Student: The target is an HU family DNA-binding protein from Blautia, possibly one domain of it: MGKFTENKERTLTQAMFTRRLSGSMGITYDEAERIVSEVKRELVKCMLDGLCVKWRGFGTFGAIKHKGRIMRNNIFTGGKSESKDHYIVKFRASDNLNKLVSRVLDRSFTSAE
The binder is a 66-residue minibinder, and the working design begins as: SDGRIGELVEITAEAVQLAQRLQEELEEQVEENGEPDPELQEEFLDAITLAATGAIALEAMMEKES
Where does the binder sit, and what does it touch?

Tutor: Two binder helices lie across a surface that is largely nonpolar with a positively charged rim. Helix 1 runs past the target's S24, R20 and F17, then along L97, L100, V101 and V104 towards the strand residues F91 and I88. Helix 2 covers W55, F58 and F61, and also V36, V39, K40 and M47. On the binder, E7 and E14 pair with the target's R20, and D46 with its K40. Nothing here has been measured in a lab: the structures are modelled, and each effect is called from how a structure prediction model scores the interface.

Student: The first trial combines R4F, V16A, L45G and T49V. In the working design, R4 touches the target's S24, V16 meets L97 and V101, L45 meets M47, and T49 lies against V39 and K40. What happens?

Tutor: The variant is predicted to bind far more weakly, so the working design stays as it is. The model no longer settles on a confident arrangement, so the new contacts are unknown. V16A and L45G both trim nonpolar side chains that face nonpolar target residues, which may contribute, but four mutations together can't be separated.

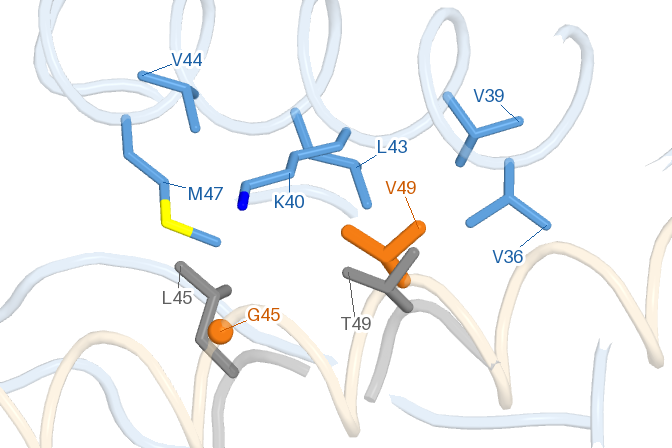
Close-up of T49V and L45G near the target's V39, K40 and M47, with the old side chains in gray, the new ones in orange and the target's residues in blue. The close-ups each come from a single predicted structure, whose polar contacts are dashed; the text follows the consensus of the predictions, so the two can differ.

Student: Next come Q20R and A57P. Q20 lies against the target's F91 and hydrogen-bonds to N98, while A57 touches M25 from helix 2.

Tutor: The predicted effect is strongly negative, and neither mutation is kept. Again there is no trustworthy pose to read. Proline fits poorly inside a helix, so A57P is a plausible culprit, though Q20R also replaces a neutral side chain that was already making contacts.

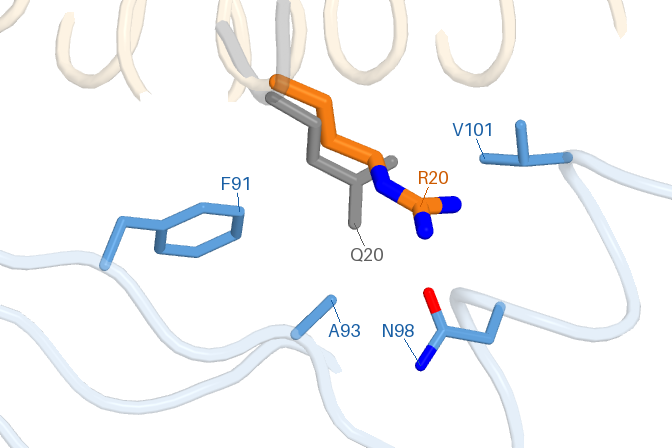
Close-up of Q20R, laid onto the earlier design's pose, beside the target's F91 and N98.

Student: What about E7T with Q23W? E7 has its salt bridge with the target's R20, and the side chain of Q23 hydrogen-bonds to the backbone of F91.

Tutor: By the model, this version is much less likely to bind, and the working design is unchanged. The predicted complex is too uncertain to show what replaces those contacts. Threonine has no charge to offer R20, and tryptophan is far bulkier than glutamine; either could matter, and the trial doesn't say which.

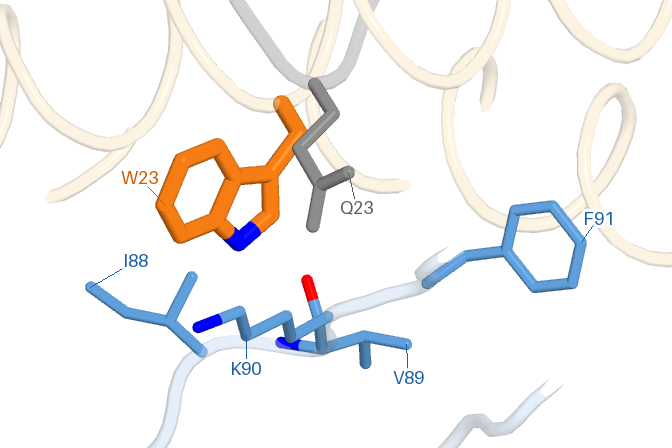
Close-up of Q23W near the target's V89, K90 and F91.

Student: The next trial is R4K, V9A and L50F. V9 rests on the target's L100, and L50 on L12, Q14 and F17.

Tutor: The model sees essentially no change, so none of the three is carried forward. K4 still touches S24. A9 has only a faint contact with L100 and V104, while F50 keeps its old neighbors and adds T13 and V36. Elsewhere, Q41 loses its hydrogen bond to the backbone of V89 and E10 gains contact with V104. Gains and losses may simply offset each other.

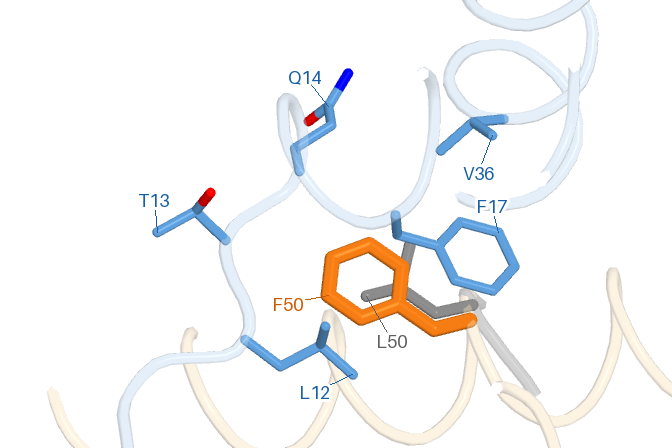
Close-up of L50F among the target's L12, Q14, F17 and V36.

Student: Now A13E, Q20I, R21F and L45H together. A13 sits against the target's V101 and V104, and R21 has no steady contact with the target.

Tutor: This one is predicted to bind far more weakly, and the working design stands. No confident pose emerges. A likely contributor is A13E, which puts a negative charge where a small nonpolar side chain faced two valines, but Q20I and L45H also change contact positions, so the blame stays shared.

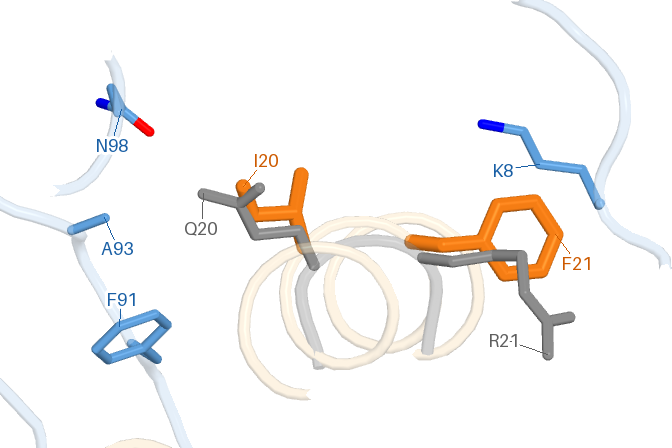
Close-up of R21F and Q20I, laid onto the earlier design's pose, with the target's F91 and N98.

Student: E14R and R21Y are next. E14 has salt bridges with the target's R10 and R20, so E14R reverses a charge.

Tutor: Predicted binding hardly moves, and neither mutation is adopted. R14 gives up both salt bridges and sits close to R20, which carries the same charge. Y21, like R21, makes no steady contact. Judged by charge alone E14R should hurt, so the contacts don't explain the flat result.

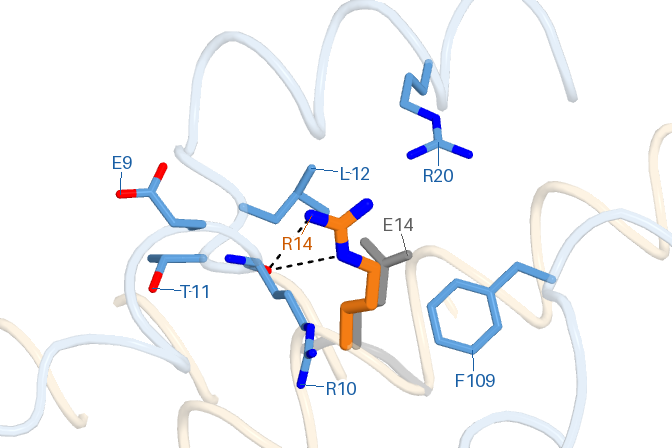
Close-up of E14R near the target's R10, L12 and R20.

Student: Then L18Q, L50M and A55F. L18 only grazes the target's L12, and A55 is a small residue against F58.

Tutor: The predicted effect is positive, and all three mutations join the working design. Q18 now reaches T11 and L12 and hydrogen-bonds to the backbone of L12. M50 keeps L12 and F17 but leaves Q14. F55 covers W55 and G57 as well as F58. The larger aromatic surface at 55 probably suits that aromatic patch, though the gain belongs to the set.

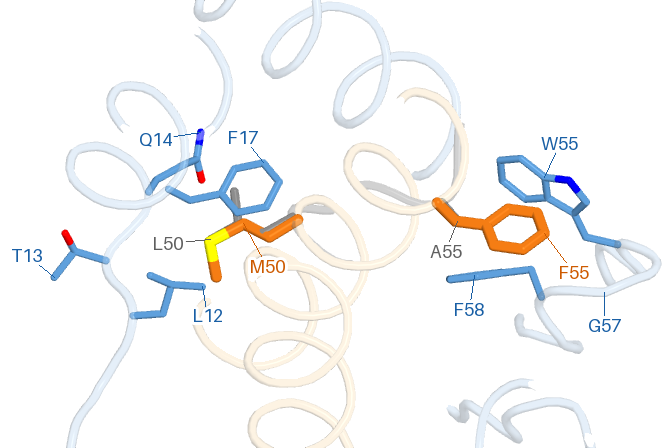
Close-up of L50M and A55F with the target's L12, F17, W55 and F58.

Student: From that design, V9E and I11L. V9 lies on the target's L100 and V104; I11 touches F17, R20 and L21.

Tutor: The pair is predicted to bind more tightly, so E9 and L11 are carried forward. E9 keeps its contact with L100, loses V104 and forms a salt bridge with R107. L11 holds its three neighbors and adds L12. Opposite charges meeting at R107 may help, but the trial doesn't separate that from the leucine.

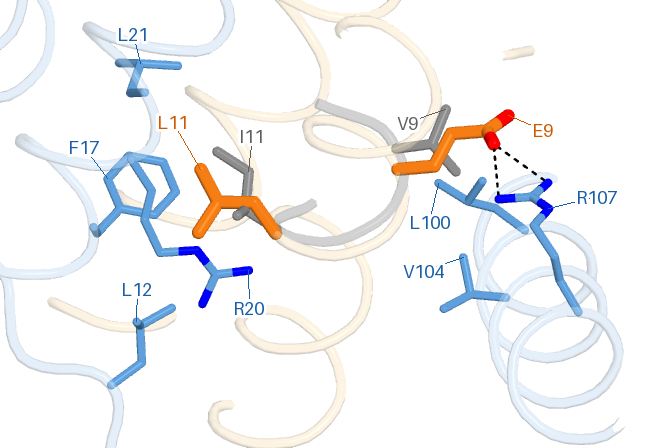
Close-up of I11L and V9E with the target's L12, F17, L100 and R107.

Student: The next set is G6E, L11I, E14I and F44T. E14 now pairs only with the target's R20, and F44 covers V89, K90 and F91.

Tutor: There is no real change in predicted binding, and the working design keeps G6, L11, E14 and F44. E6 barely reaches R107, as G6 did. I11 keeps all of L11's neighbors. I14 swaps the salt bridge for contact with R10 and L12, and T44 retains only a weak touch on V89. E7 regains a salt bridge with R20, which might compensate in part.

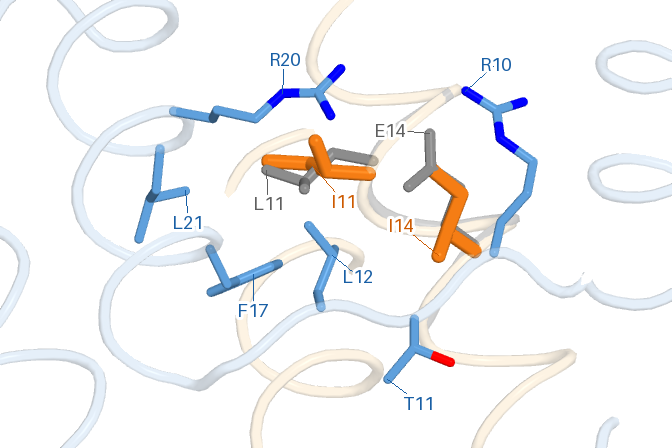
Close-up of L11I and E14I near the target's R10, L12, F17 and R20.

Student: How do E9Y, L11V, A52E and G54Q do? A52 sits against the target's W55 and F58, and G54 barely meets F17.

Tutor: Much worse, by the model: binding is far less likely, and nothing is kept. The pose is not confident. A52E would set a charged side chain against two aromatic rings, a plausible problem, but E9Y also removes the charge that pairs with R107, and the four can't be told apart.

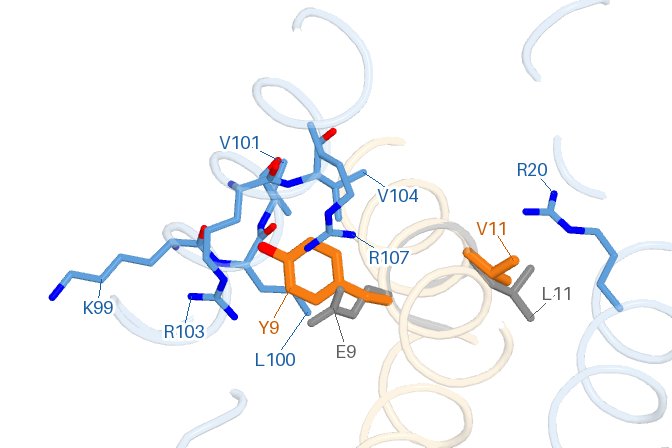
Close-up of L11V and E9Y, laid onto the earlier design's pose, with the target's R20, L100, V104 and R107.

Student: A19E and E27K both alter charge. A19 rests on the target's F91, and E27 has a salt bridge with K90.

Tutor: The predicted effect is negative, and large. The working design keeps A19 and E27. With no reliable pose, the reason has to come from the old contacts: E27K would place a positive charge near the positive K90, and A19E would bring a charge to an aromatic ring. Either or both could be responsible.

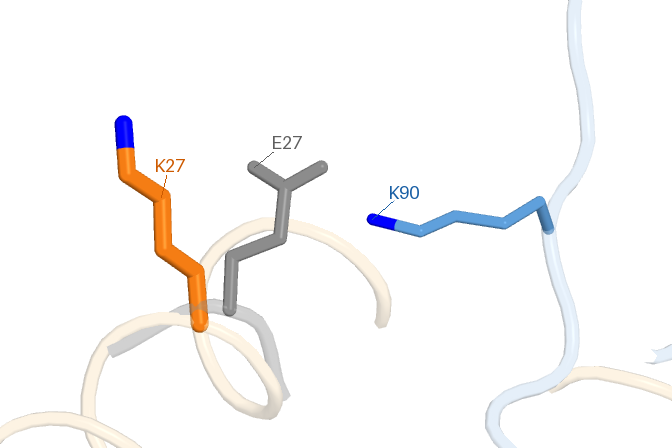
Close-up of E27K, laid onto the earlier design's pose, beside the target's K90.

Student: Here is L11I again, now with Q23N and M50L.

Tutor: This trio is predicted to bind more weakly, so L11, Q23 and M50 remain. I11 loses the target's L12, N23 still hydrogen-bonds to the backbone of F91, and L50 trades L12 for Q14. Further off, E9 loses its salt bridge with R107 and Q18 its contact with T11, while E10 gains a salt bridge with R20. Reduced contact with L12 may be part of it, but no single mutation is isolated.

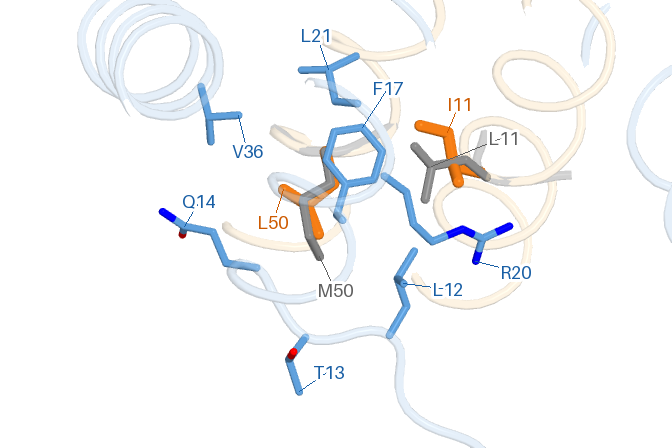
Close-up of L11I and M50L near the target's L12, Q14, F17 and L21.

Student: L8Y, T49E and M61Q come next. L8 touches the target's S24, T49 lies on V39 and K40, and M61 only brushes S24 and M25.

Tutor: The model calls it level, and the working design is unchanged. Y8 adds M25 to its contact with S24, E49 keeps both of T49's neighbors, and Q61 loses its faint touch. At the same time, E9 drops its salt bridge with R107 and L11 leaves L12. The small local gains may be cancelled by those losses.

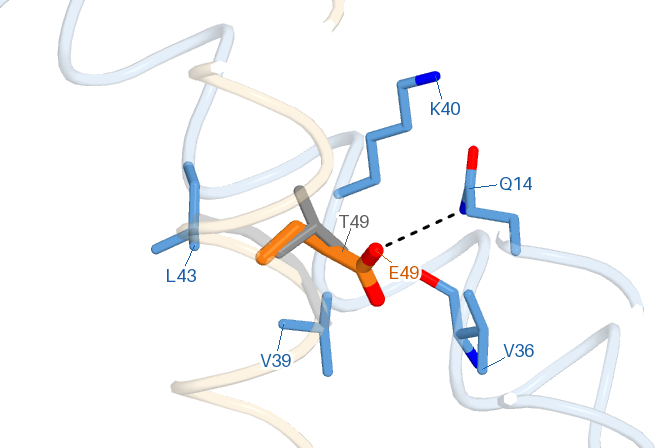
Close-up of T49E near the target's V36, V39 and K40.

Student: What do L22D, I48A and M50R do? L22 doesn't steadily touch the target, while I48 lies against F61 and F91.

Tutor: They make a variant that is less likely to bind, by the model, and none is retained. R50 does find polar partners, hydrogen-bonding to the target's Q14 and the backbone of L12. But A48 loses F91, and Q18 loses both T11 and its hydrogen bond to L12. The smaller side chain at 48 offers less nonpolar surface, a possible cause among three mutations.

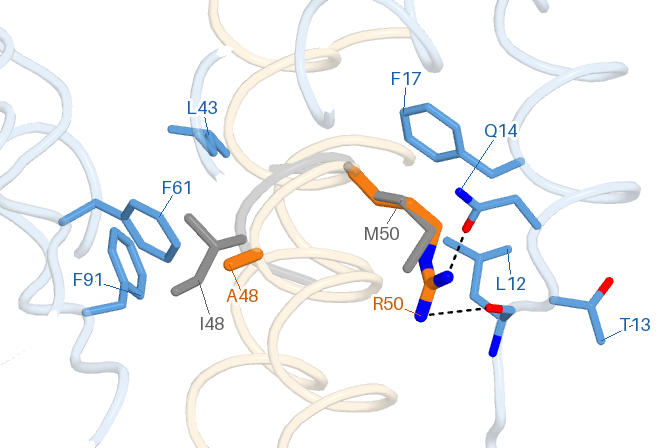
Close-up of M50R and I48A with the target's L12, Q14, F61 and F91.

Student: And E28R, F44T, M50L and G54A? E28 has no steady contact with the target.

Tutor: Predicted binding stays about where it was, so the working design does too. R28 also makes no steady contact. T44 again keeps only a trace of V89, L50 meets Q14 and F17, and A54 now touches F17. Q20 and Q23 gain contacts with F91 and K90, while Q18 loses T11 and E35 loses H86. The mixed changes may balance.

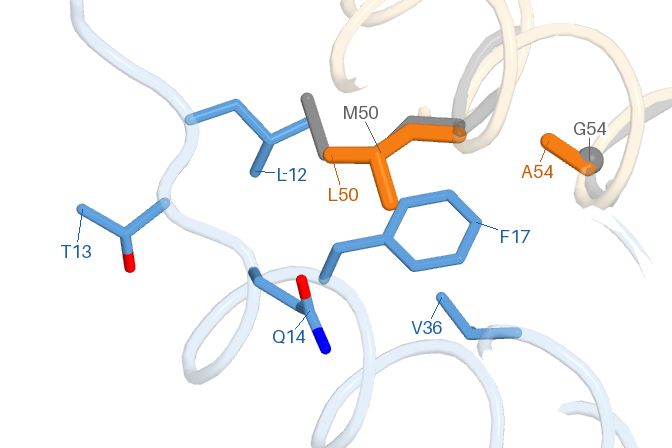
Close-up of M50L and G54A around the target's L12, Q14 and F17.

Student: The next trial makes two conservative changes, E7D and F55Y. E7 currently hydrogen-bonds to the target's S24.

Tutor: The model is indifferent, and E7 and F55 stay. D7 is one carbon shorter and only just reaches S24. Y55 keeps W55, G57 and F58 and adds a hydrogen bond to the backbone of G57. One contact weakens as another appears, which may be why the prediction is flat.

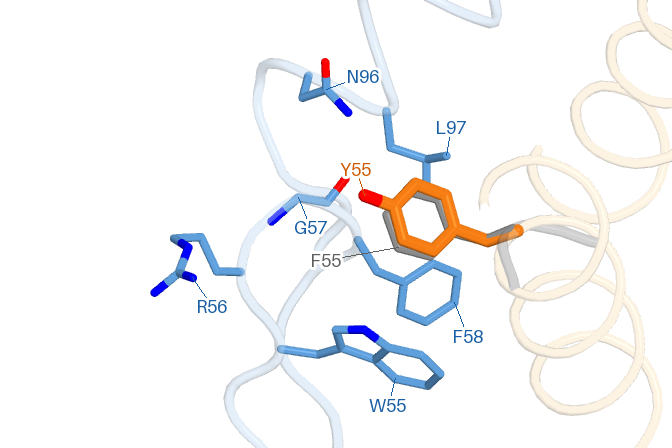
Close-up of F55Y with the target's W55, G57 and F58.

Student: E9P with L40I: E9 contacts the target's L100 and R107, and L40 has no steady contact with it.

Tutor: Binding is predicted to be weaker, and the working design keeps E9 and L40. P9 has no charge for R107 and barely meets L100 and V104; I40 still makes no steady contact. Proline is also a poor fit within a helix, so E9P is the likelier cause, though L40I isn't tested alone.

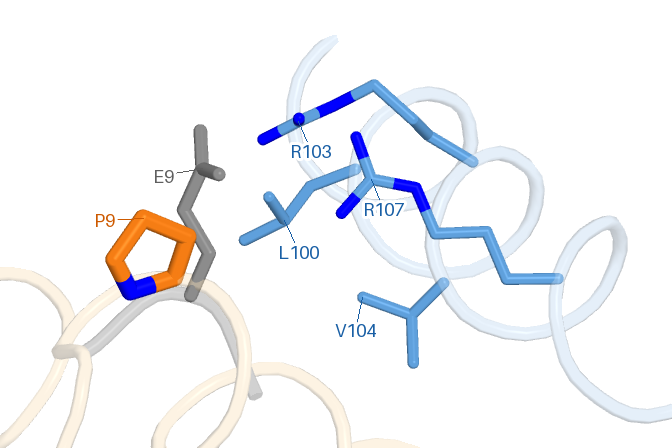
Close-up of E9P near the target's L100, V104 and R107.

Student: What about G6Y, L40F and A51I? A51 is a small residue against the target's F58.

Tutor: No clear difference is predicted, so none is adopted. Y6 makes proper contact with R107, F40 makes none that is steady, and I51 adds F91 to F58. Against that, E7 loses its hydrogen bond to S24 and E27 its salt bridge with K90. Extra nonpolar contact may be paid for with polar contact.

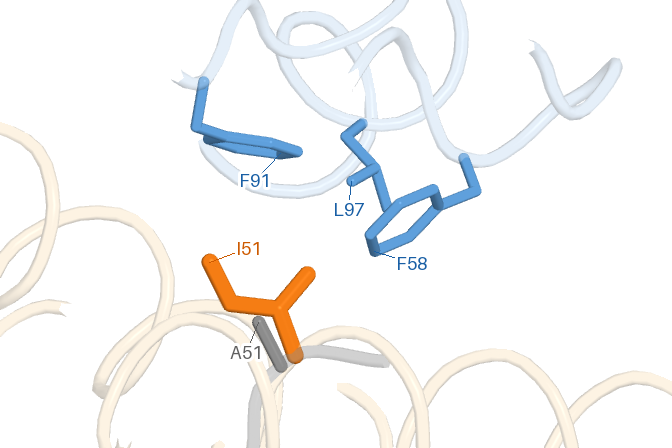
Close-up of A51I against the target's F58 and F91.

Student: Now G6R, E35M, L45F and T49V. E35 lies on the target's H86, and L45 on M47.

Tutor: The predicted effect is positive, and all four enter the working design. R6 lies along R107 despite their like charges, and M35 still covers H86. F45 keeps M47 and adds L43 and V44, while V49 keeps K40 but loses V39. The larger nonpolar side chain at 45 is a reasonable explanation, though the other three came with it.

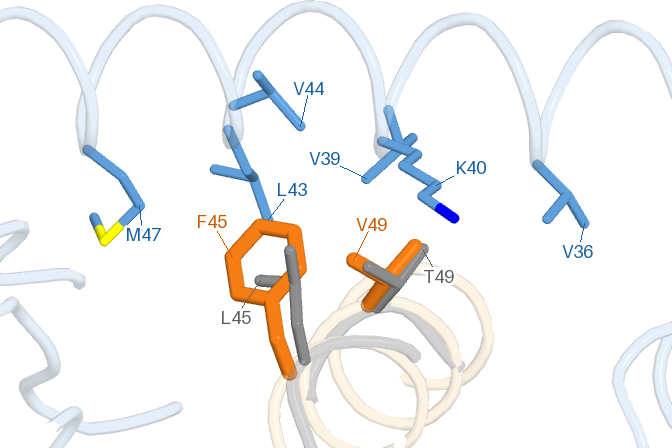
Close-up of L45F and T49V with the target's V39, K40, L43, V44 and M47.

Student: So which design is best overall?

Tutor: This last working design, with G6R, V9E, I11L, L18Q, E35M, L45F, T49V, L50M and A55F. It is predicted to bind far more tightly than the starting one, with a confident modelled interface: SDGRIRELEELTAEAVQQAQRLQEELEEQVEENGMPDPELQEEFFDAIVMAATGFIALEAMMEKES

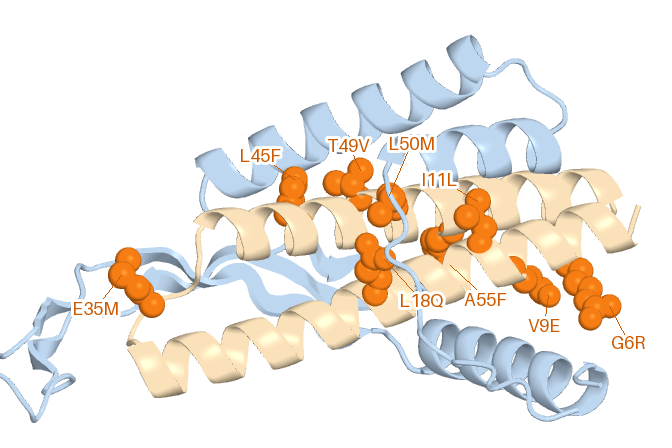
The whole final complex, with the target in pale blue, the binder in pale orange and the side chains that differ from the start shown as orange spheres.

Student: What does this target want from a binder, then?

Tutor: On helix 2, the predictions favor nonpolar side chains, with size matched to place. Position 55 takes an aromatic well, against the target's W55, G57 and F58, and tyrosine does as well as phenylalanine. Position 45 seems to favor phenylalanine towards L43, V44 and M47; glycine and histidine there appear only in sets that fail badly. I48 is worth keeping for F61 and F91. Position 50 is more forgiving: methionine, leucine and phenylalanine all appear without a clear loss in at least one set, while arginine appears only in a weaker one.

On helix 1, leucine at 11 is a sensible choice for L12, F17, R20 and L21, though isoleucine is level in one trial and weaker in another. Small A13 and A19 suit their tight nonpolar neighbors, and glutamate at either occurs only in failing sets. Q18 and Q23 can serve the backbones of L12 and F91.

Charge needs more caution. Glutamate at 9 is favored near R103 and R107, and E27 faces K90, yet these salt bridges can vanish from the model without a clear penalty. E14 tolerates even a reversal to arginine, and R6 sits beside R107 in the best design. So acidic residues suit the basic rim, but no single pair looks decisive.

What to avoid, with the doubt that shared trials leave: proline within either helix, charge pressed against the aromatic and valine surfaces, and loss of nonpolar bulk at 45 or 48. F44 looks important from its contacts, yet threonine there is level twice, a reminder that a contact is not proof of its value.